Editing a minibinder against a DUF3363 protein

The target is a DUF3363 domain-containing protein from Alphaproteobacteria.

Target sequence: MLKKLERQEVSKVADKLSEKLGKQYIPTATGDSINGTYTKPIELASGRYAIIEQSKEFNLVPWRSVLERSRNQLVTGKVGGSGISWQIGKRRGIGR

Starting binder: SEEEVERLKKLFSSLSTEDQKEVIKSLMRKNPEDFIGFTEEDVDNMSRSKLENRLMQLLADVALEIEEALQ

A model of the two together, with the target as the first chain:
């Protein structure tokens, strides 16, 4: 029940945000890869979410503090069963 | 700024629940575009633990804004 209500809230906010951004909301599922620009957080009643933008689309995903050093930068994440694994803290010699 | 975040965490943990609510509401009024579908009534109904967690998330943004203002 709580998960259903959270999905309903996210969907509602995603519709409003889609109009503001002129981009299509793409929900995330386990196994998905997320590649985009972390532009800013947004505050929903259920929690804080991160807006990840591509050229014509965006994702709205649970926020993690590790994202903040990548504000307005490209981020890469993998959606798993317990959350999103972000490639944050990449340095010289690891990612390119 | 991590030491400042820890100091603020301890400070906000010492605040009354009503003061914690007022800090969040002040941020909502200053940044309404960041709080979609989240209202001051919702803040009034939040438990203390949720208030503390949300405030700590919001302070990362506040700390950045304060640093810019001090330049």
């Amino acid at each position: 029940m709580l998960k259903k209500l959270e999905r309903q809230e996210v969907s509602k906010v995603a519709d409003k945000l889609s109009e503001k951004l002129g981009k299509q909301y793409i929900p995330t599922a386990t196994g998905d890869s997320i590649n985009g620009t972390y532009t800013k957080p947004i505050e929903l009643a259920s929690g804080r979410y991160a807006i990840i933008e591509q050229s014509k689309e965006f994702n709205l995903v649970p926020w993690r503090s590790v994202l903040e050093r990548s504000r307005n930068q490209l981020v890469t994440g993998k959606v798993g069963g317990s959350g999103i694994s972000w490639q944050i803290g990449k340095r010289r010699g690891i990612g390119r | 700024s991590e030491e400042e975040v820890e100091r603020l965490k301890k400070l906000f943990s010492s605040l009354s629940t009503e003061d914690q609510k007022e800090v969040i509401k002040s941020l909502m009024r200053k940044n309404p575009e960041d709080f979609i579908g989240f209202t001051e009534e919702d803040v009034d109904n939040m438990s203390r633990s949720k208030l503390e967690n949300r405030l700590m998330q919001l302070l990362a943004d506040v700390a950045l804004e304060i640093e810019e203002a001090l330049q």

All structures and outcomes here are computed rather than measured, with each edit judged by how a model rates the predicted interface.

What does D44N, which removes a charge from the binder's third helix, do in round 1?

Result: The predicted effect is about neutral, so the starting design remains the reference, the best design so far. Neither Asp44 nor Asn44 keeps in contact with the target, which probably explains the indifference, although binder Ile36 loses its backbone hydrogen bond to target Glu43.

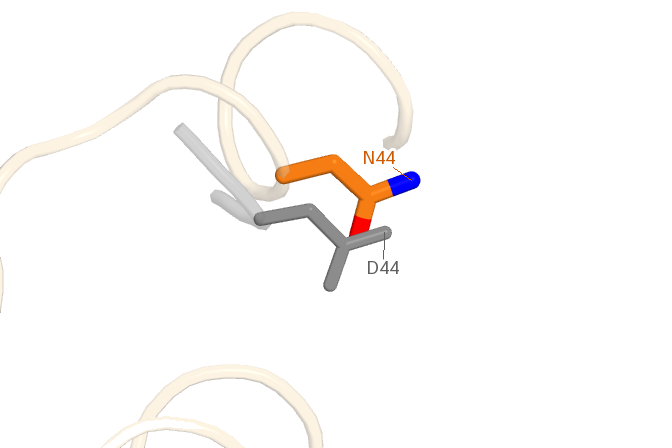
The D44N site, with the old side chain gray and the new one orange; target residues, blue in other close-ups, are too distant to appear. The close-ups each come from a single predicted structure, whose polar contacts are dashed; the text counts only contacts that most of the models share.

How does L58D, in the fourth helix, fare in round 2?

Result: The variant is expected to be a weaker binder and is dropped. Binder Leu58 rests against target Glu43, whereas with Asp58 the model cannot place the binder reliably. Aspartate offers less nonpolar surface and would probably be repelled by the glutamate.

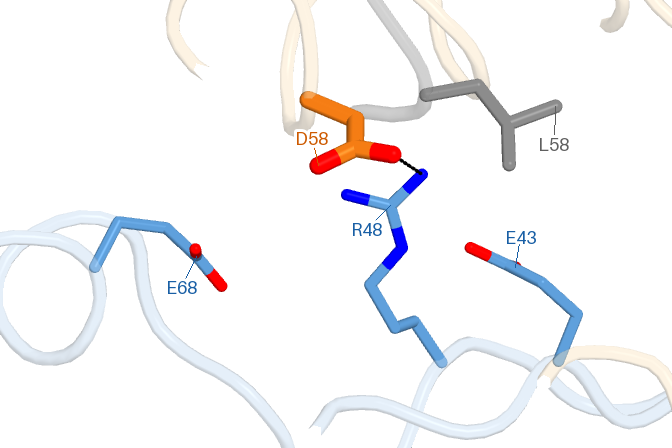
L58D beside target Glu43, Arg48 and Glu68.

What happens in round 3 with E33D/S49E/Q57E/L58M, one loop edit and three in the fourth helix?

Result: The modelled interaction gets stronger, and this becomes the reference. Binder Glu33 only grazed target Lys40, while the shorter Asp33 forms a salt bridge with target Lys20. Binder Glu57 keeps the glutamine's contacts with target Arg48 and Trp63, adding a charge that may suit the arginine. Binder Met58 lies against target Glu43 as leucine did, and position 49 stays off the interface. No single edit can take the credit.

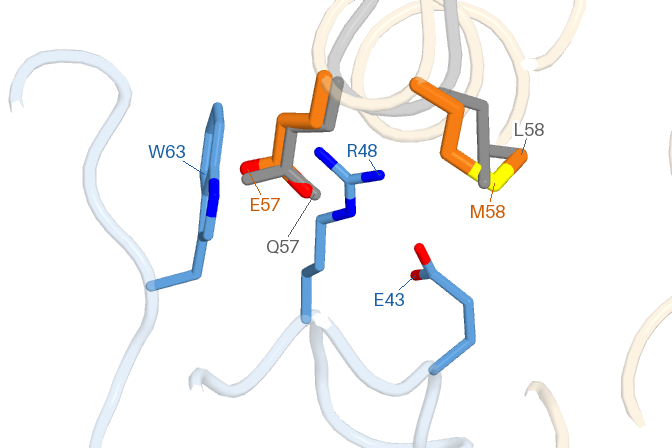
Q57E/L58M with target Glu43, Arg48 and Trp63.

And I36Y/D42K/D61Y in round 4?

Result: This design is far inferior by the score, has no dependable pose and is discarded. In the reference, the binder's loop residue Ile36 nestles among target Val13, Lys16, Leu17, Lys20 and Ile42. Binder Asp42 touches target Ala45, and binder Asp61 pairs with target Arg48. Tyrosine may be too bulky at 36 and cannot supply the charge at 61, but the effects are not separable.

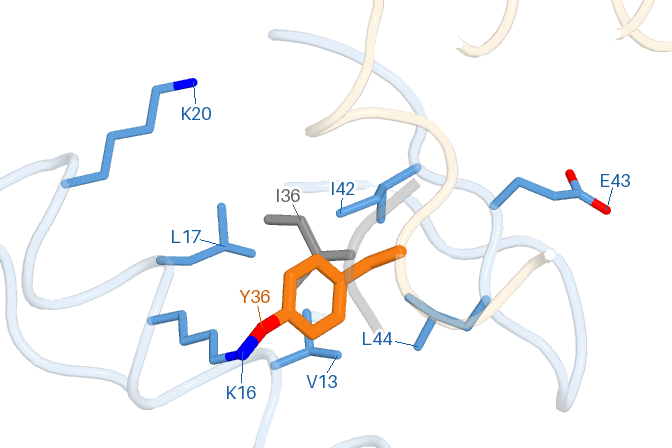
I36Y amid target residues including Val13, Lys16, Leu17 and Ile42.

What follows from F35I/D42P/E57D in round 5?

Result: The predicted effect is strongly negative, and the reference stands. The binder's placement becomes uncertain. Isoleucine may not reproduce the fit of binder Phe35 against target Glu43, proline may distort the third helix, and a shorter acid at 57 may fall short of target Arg48 and Trp63.

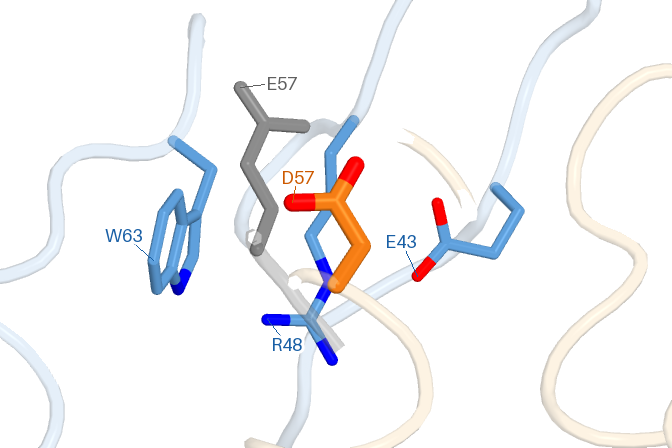
E57D laid onto the reference pose, with target Glu43, Arg48 and Trp63.

How does F35R/D42W/R54H compare in round 6?

Result: It is expected to be a much weaker binder and is set aside, with no trustworthy pose. Binder Arg54, in the fourth helix, normally forms a salt bridge with target Glu43, hydrogen bonds to the target backbone at Leu44 and Ala45, and lies against target Gly47. Histidine is shorter and mostly uncharged, so is unlikely to do all this. The other two edits could also contribute.

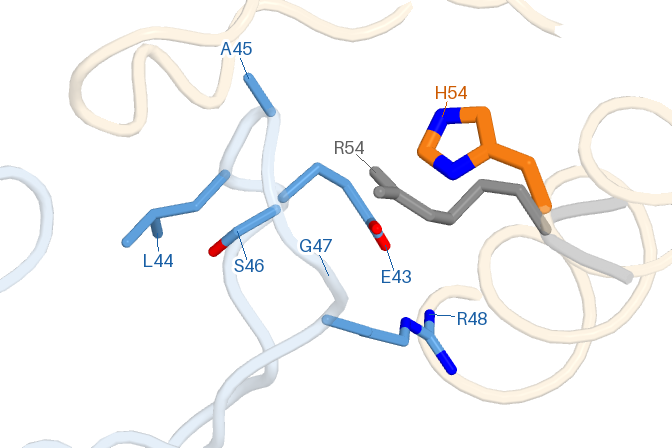
R54H laid onto the reference pose, beside target residues Glu43 through Arg48.

What does A69L, near the end of the fourth helix, do in round 7?

Result: The modelled interaction gets much stronger, and the edit is carried forward. Neither alanine nor leucine makes a lasting target contact here. Elsewhere, binder Ala60 now meets target Glu68, and binder Glu57 loses a backbone hydrogen bond with target Arg48. Leucine might adjust how the helix sits within the binder, but the contacts do not explain so large a gain.

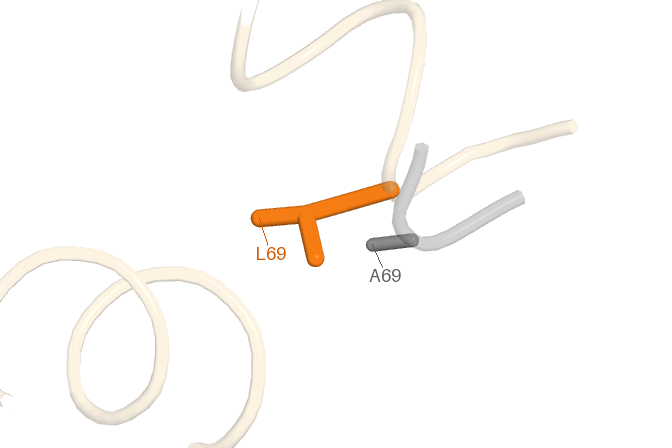
A69L, with no target residue near enough to draw.

What about V5E/L11K/M56K in round 8, which puts charges in the first and fourth helices?

Result: The design is superior by the score and becomes the reference. None of the three replaced hydrophobic residues engaged the target, nor do the new lysines. Binder Glu5 comes near target Glu68, a like-charge pairing that hardly explains a gain. A more polar surface may suit the binder's fold.

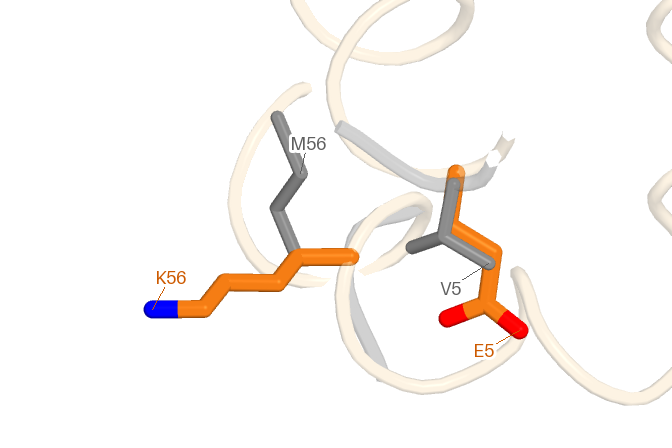
V5E/M56K, with no target residue within drawing distance.

Where does D34N/F38Y/R54N lead in round 9?

Result: Predicted binding is far weaker, and the edits are dropped. The model settles on no clear pose. In the reference, binder Asp34 and Arg54 form salt bridges with target Lys40 and Glu43 respectively, which neutral asparagines cannot do. Binder Phe38 lies along target Glu43, Leu44 and Ala45, where an added hydroxyl may or may not fit.

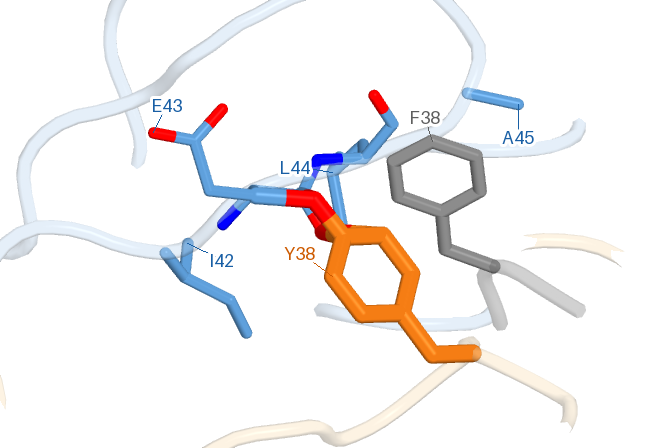
F38Y with target Ile42, Glu43, Leu44 and Ala45.

What does A60R, in the fourth helix, change in round 10?

Result: The variant is roughly level by the score, so Ala60 stays. Binder Arg60 keeps the contact with target Glu68 and adds a salt bridge to it, while binder Glu5 is no longer near that acid. However, the arginine also approaches target Arg69, so attraction and repulsion may cancel.

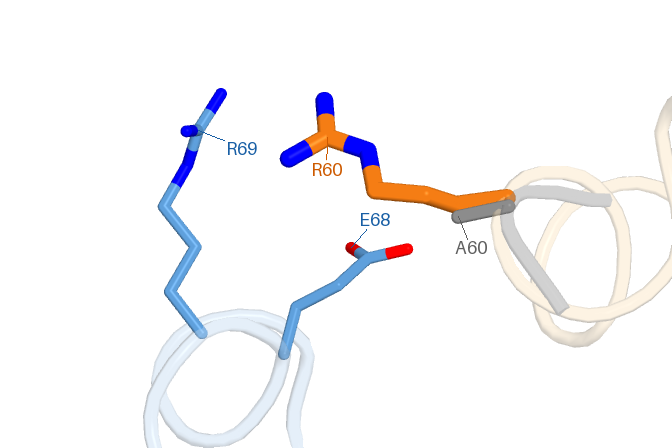
A60R with target Glu68 and Arg69.

How does F38M/E57G/D61Y fare in round 11?

Result: The modelled interaction gets much weaker, and the reference is kept. Binder Met38 reaches target Leu44 and Ala45 but not Glu43. Binder Gly57, lacking a side chain, loses target Trp63 and only brushes Arg48. Binder Tyr61 trades the salt bridge with target Arg48 for contact with target Pro41 and a hydrogen bond to Glu43. Binder Arg54 gains a backbone hydrogen bond with target Arg48, while binder Ile36 loses its own with target Glu43. The new contacts apparently cannot replace the old.

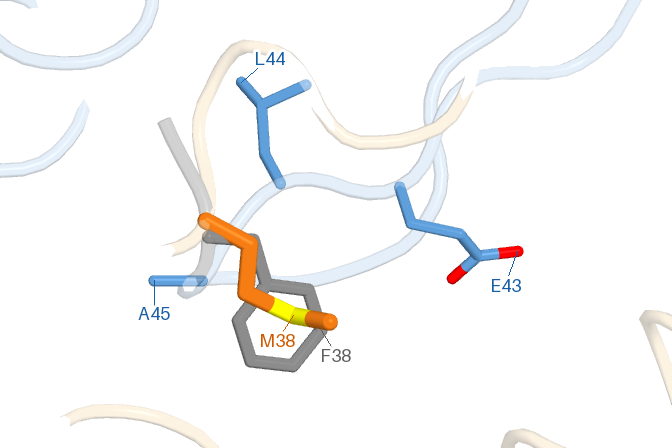
F38M alongside target Glu43, Leu44 and Ala45.

And E2T/F35L/E57D in round 12?

Result: The predicted effect is large and negative, with no reliable placement, and nothing is kept. Binder Glu2 has no stable target contact, so suspicion falls on losing the Phe35 ring beside target Glu43 or shortening binder Glu57 beside target Arg48 and Trp63. As in round 5, the two positions change together.

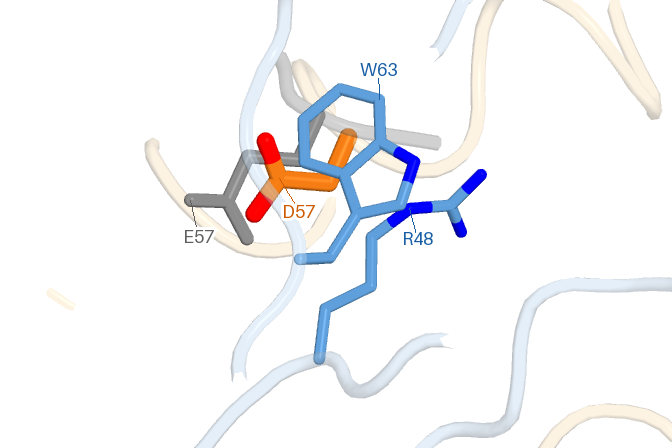
E57D superimposed on the reference pose, with target Arg48 and Trp63.

What comes of D34P/R54P/E57R/A60L in round 13?

Result: The variant is expected to be a far weaker binder and is rejected. Its pose is unresolved. Proline removes the charges at binder positions 34 and 54, and may disturb both the fourth helix and the loop's backbone pairing with target Glu43. Binder Arg57 would face the like charge of target Arg48. The effect of binder Leu60 near target Glu68 is unknown.

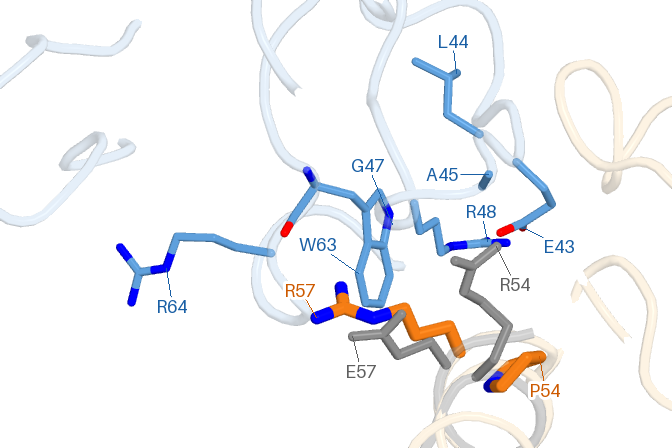
R54P/E57R laid onto the reference pose, with target residues including Glu43, Arg48 and Trp63.

What does the loop edit F38L do alone in round 14?

Result: It is inferior by the score, so Phe38 stays. Leucine still touches target Glu43, Leu44 and Ala45, but nearby contacts shift. Binder Ile36 gains contact with target Lys20 and loses its backbone bond to target Glu43. Binder Gly37 and Lys50 now hydrogen bond to target Ala45, which binder Asp42 no longer touches. The aromatic ring may hold the loop in a more favorable position.

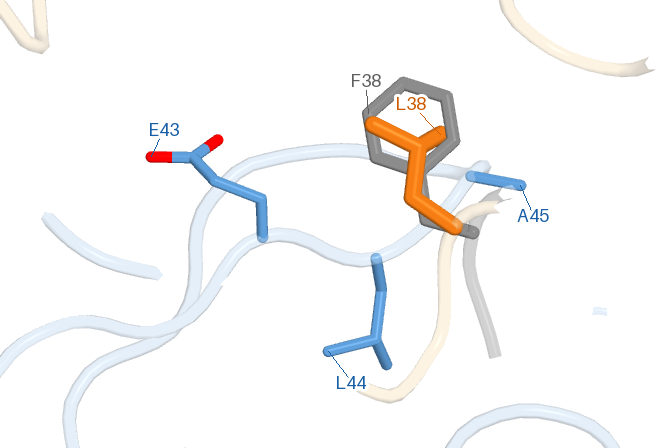
F38L against target Glu43, Leu44 and Ala45.

How about D33L, in the same loop, in round 15?

Result: The modelled interaction weakens sharply, and Asp33 is retained. Leucine lies against target Lys16 and Lys20 but cannot form the salt bridge to Lys20. Binder Ile36 again loses its backbone bond to target Glu43, and binder Asp42 its contact with target Ala45. This single edit suggests that a short acid here helps anchor the whole loop.

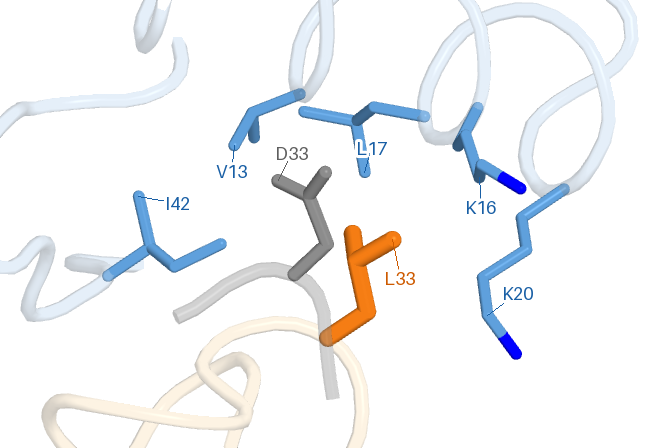
D33L, with the old binder laid onto the new pose, near target Val13, Lys16, Leu17, Lys20 and Ile42.

What is the effect of E2W/D34W/A60E in round 16?

Result: By the score the design is far inferior, and it is not adopted. Binder Trp34 keeps the backbone bond to target Glu43 but loses the salt bridge to target Lys40, while binder Glu60 puts an acid against target Glu68. Either could be costly. Binder Trp2 stays clear of the target, and a new salt bridge from binder Asp61 to target Arg71 does not rescue the variant.

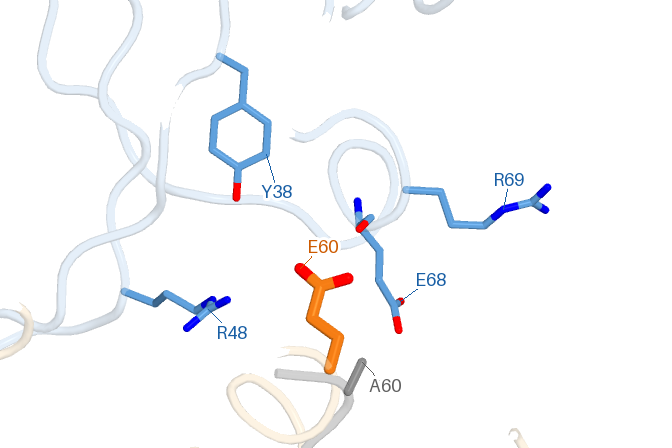
A60E with target Tyr38, Arg48, Glu68 and Arg69.

What happens in round 17, when E49S/E57Q/M58L restores three starting residues?

Result: The predicted effect is strongly negative, so the reference holds. Binder Ser49 is off the interface, Leu58 still meets target Glu43, and binder Gln57 touches target Arg48 and Trp63, regaining a backbone hydrogen bond with the former. Binder Ile36 loses target Leu17. These modest shifts leave the size of the drop unexplained, but it suggests that Asp33 is not the only useful edit from round 3.

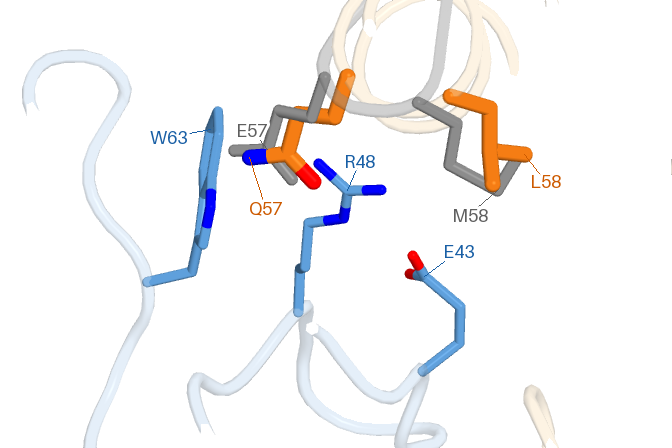
E57Q/M58L with target Glu43, Arg48 and Trp63.

What does M58N do in round 18?

Result: A much weaker binder is expected, and Met58 stays. Methionine rests on target Glu43, whereas the asparagine variant cannot be placed with confidence. Asparagine is neutral, so repulsion may not be the whole story for aspartate in round 2. The position appears to need a longer, nonpolar side chain.

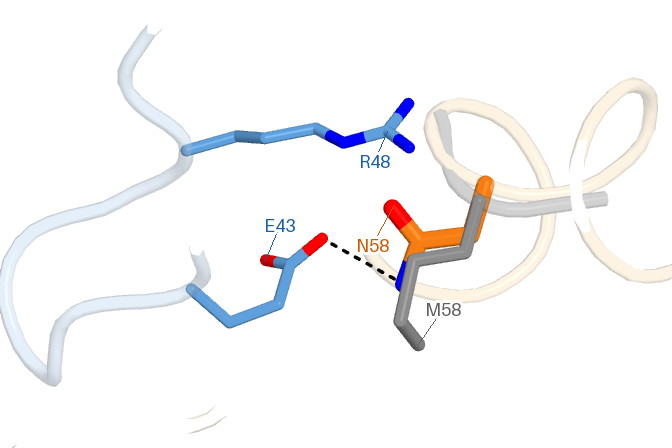
M58N beside target Glu43 and Arg48.

The best design overall is the reference from round 8, carrying V5E/L11K/E33D/S49E/M56K/Q57E/L58M/A69L. It is far superior to the start by the score, and its interface is predicted with confidence.

Final binder: SEEEEERLKKKFSSLSTEDQKEVIKSLMRKNPDDFIGFTEEDVDNMSREKLENRLKEMLADVALEIEELLQ

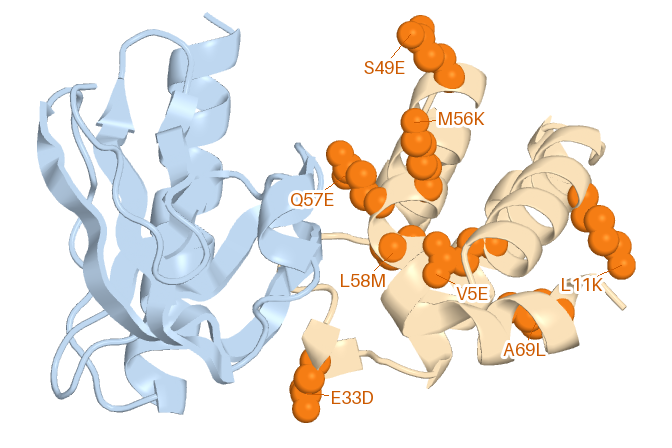
The final complex, with the target pale blue, the binder pale orange and side chains that differ from the start as orange spheres.

What does this target want from a binder? The predictions favor a loop whose backbone pairs with the target strand at Glu43. In that loop they favor acids at 33 and 34 for target Lys20 and Lys40, isoleucine at 36 for the patch around target Val13, Leu17 and Ile42, and phenylalanines at 35 and 38. From the fourth helix they favor Arg54 and a nonpolar Met58 against target Glu43, with acids at 57 and 61 beside target Arg48. Single edits support the choices at 33, 38 and 58; the others rest on contacts and combined edits. Away from the interface, binder Leu69 is favored, as are Glu5, Lys11 and Lys56 as a group.

The predictions argue against a short polar residue at 58, against leucine at 33 or 38, and against combinations that remove the salt bridges, shorten residue 57 or put proline at the interface.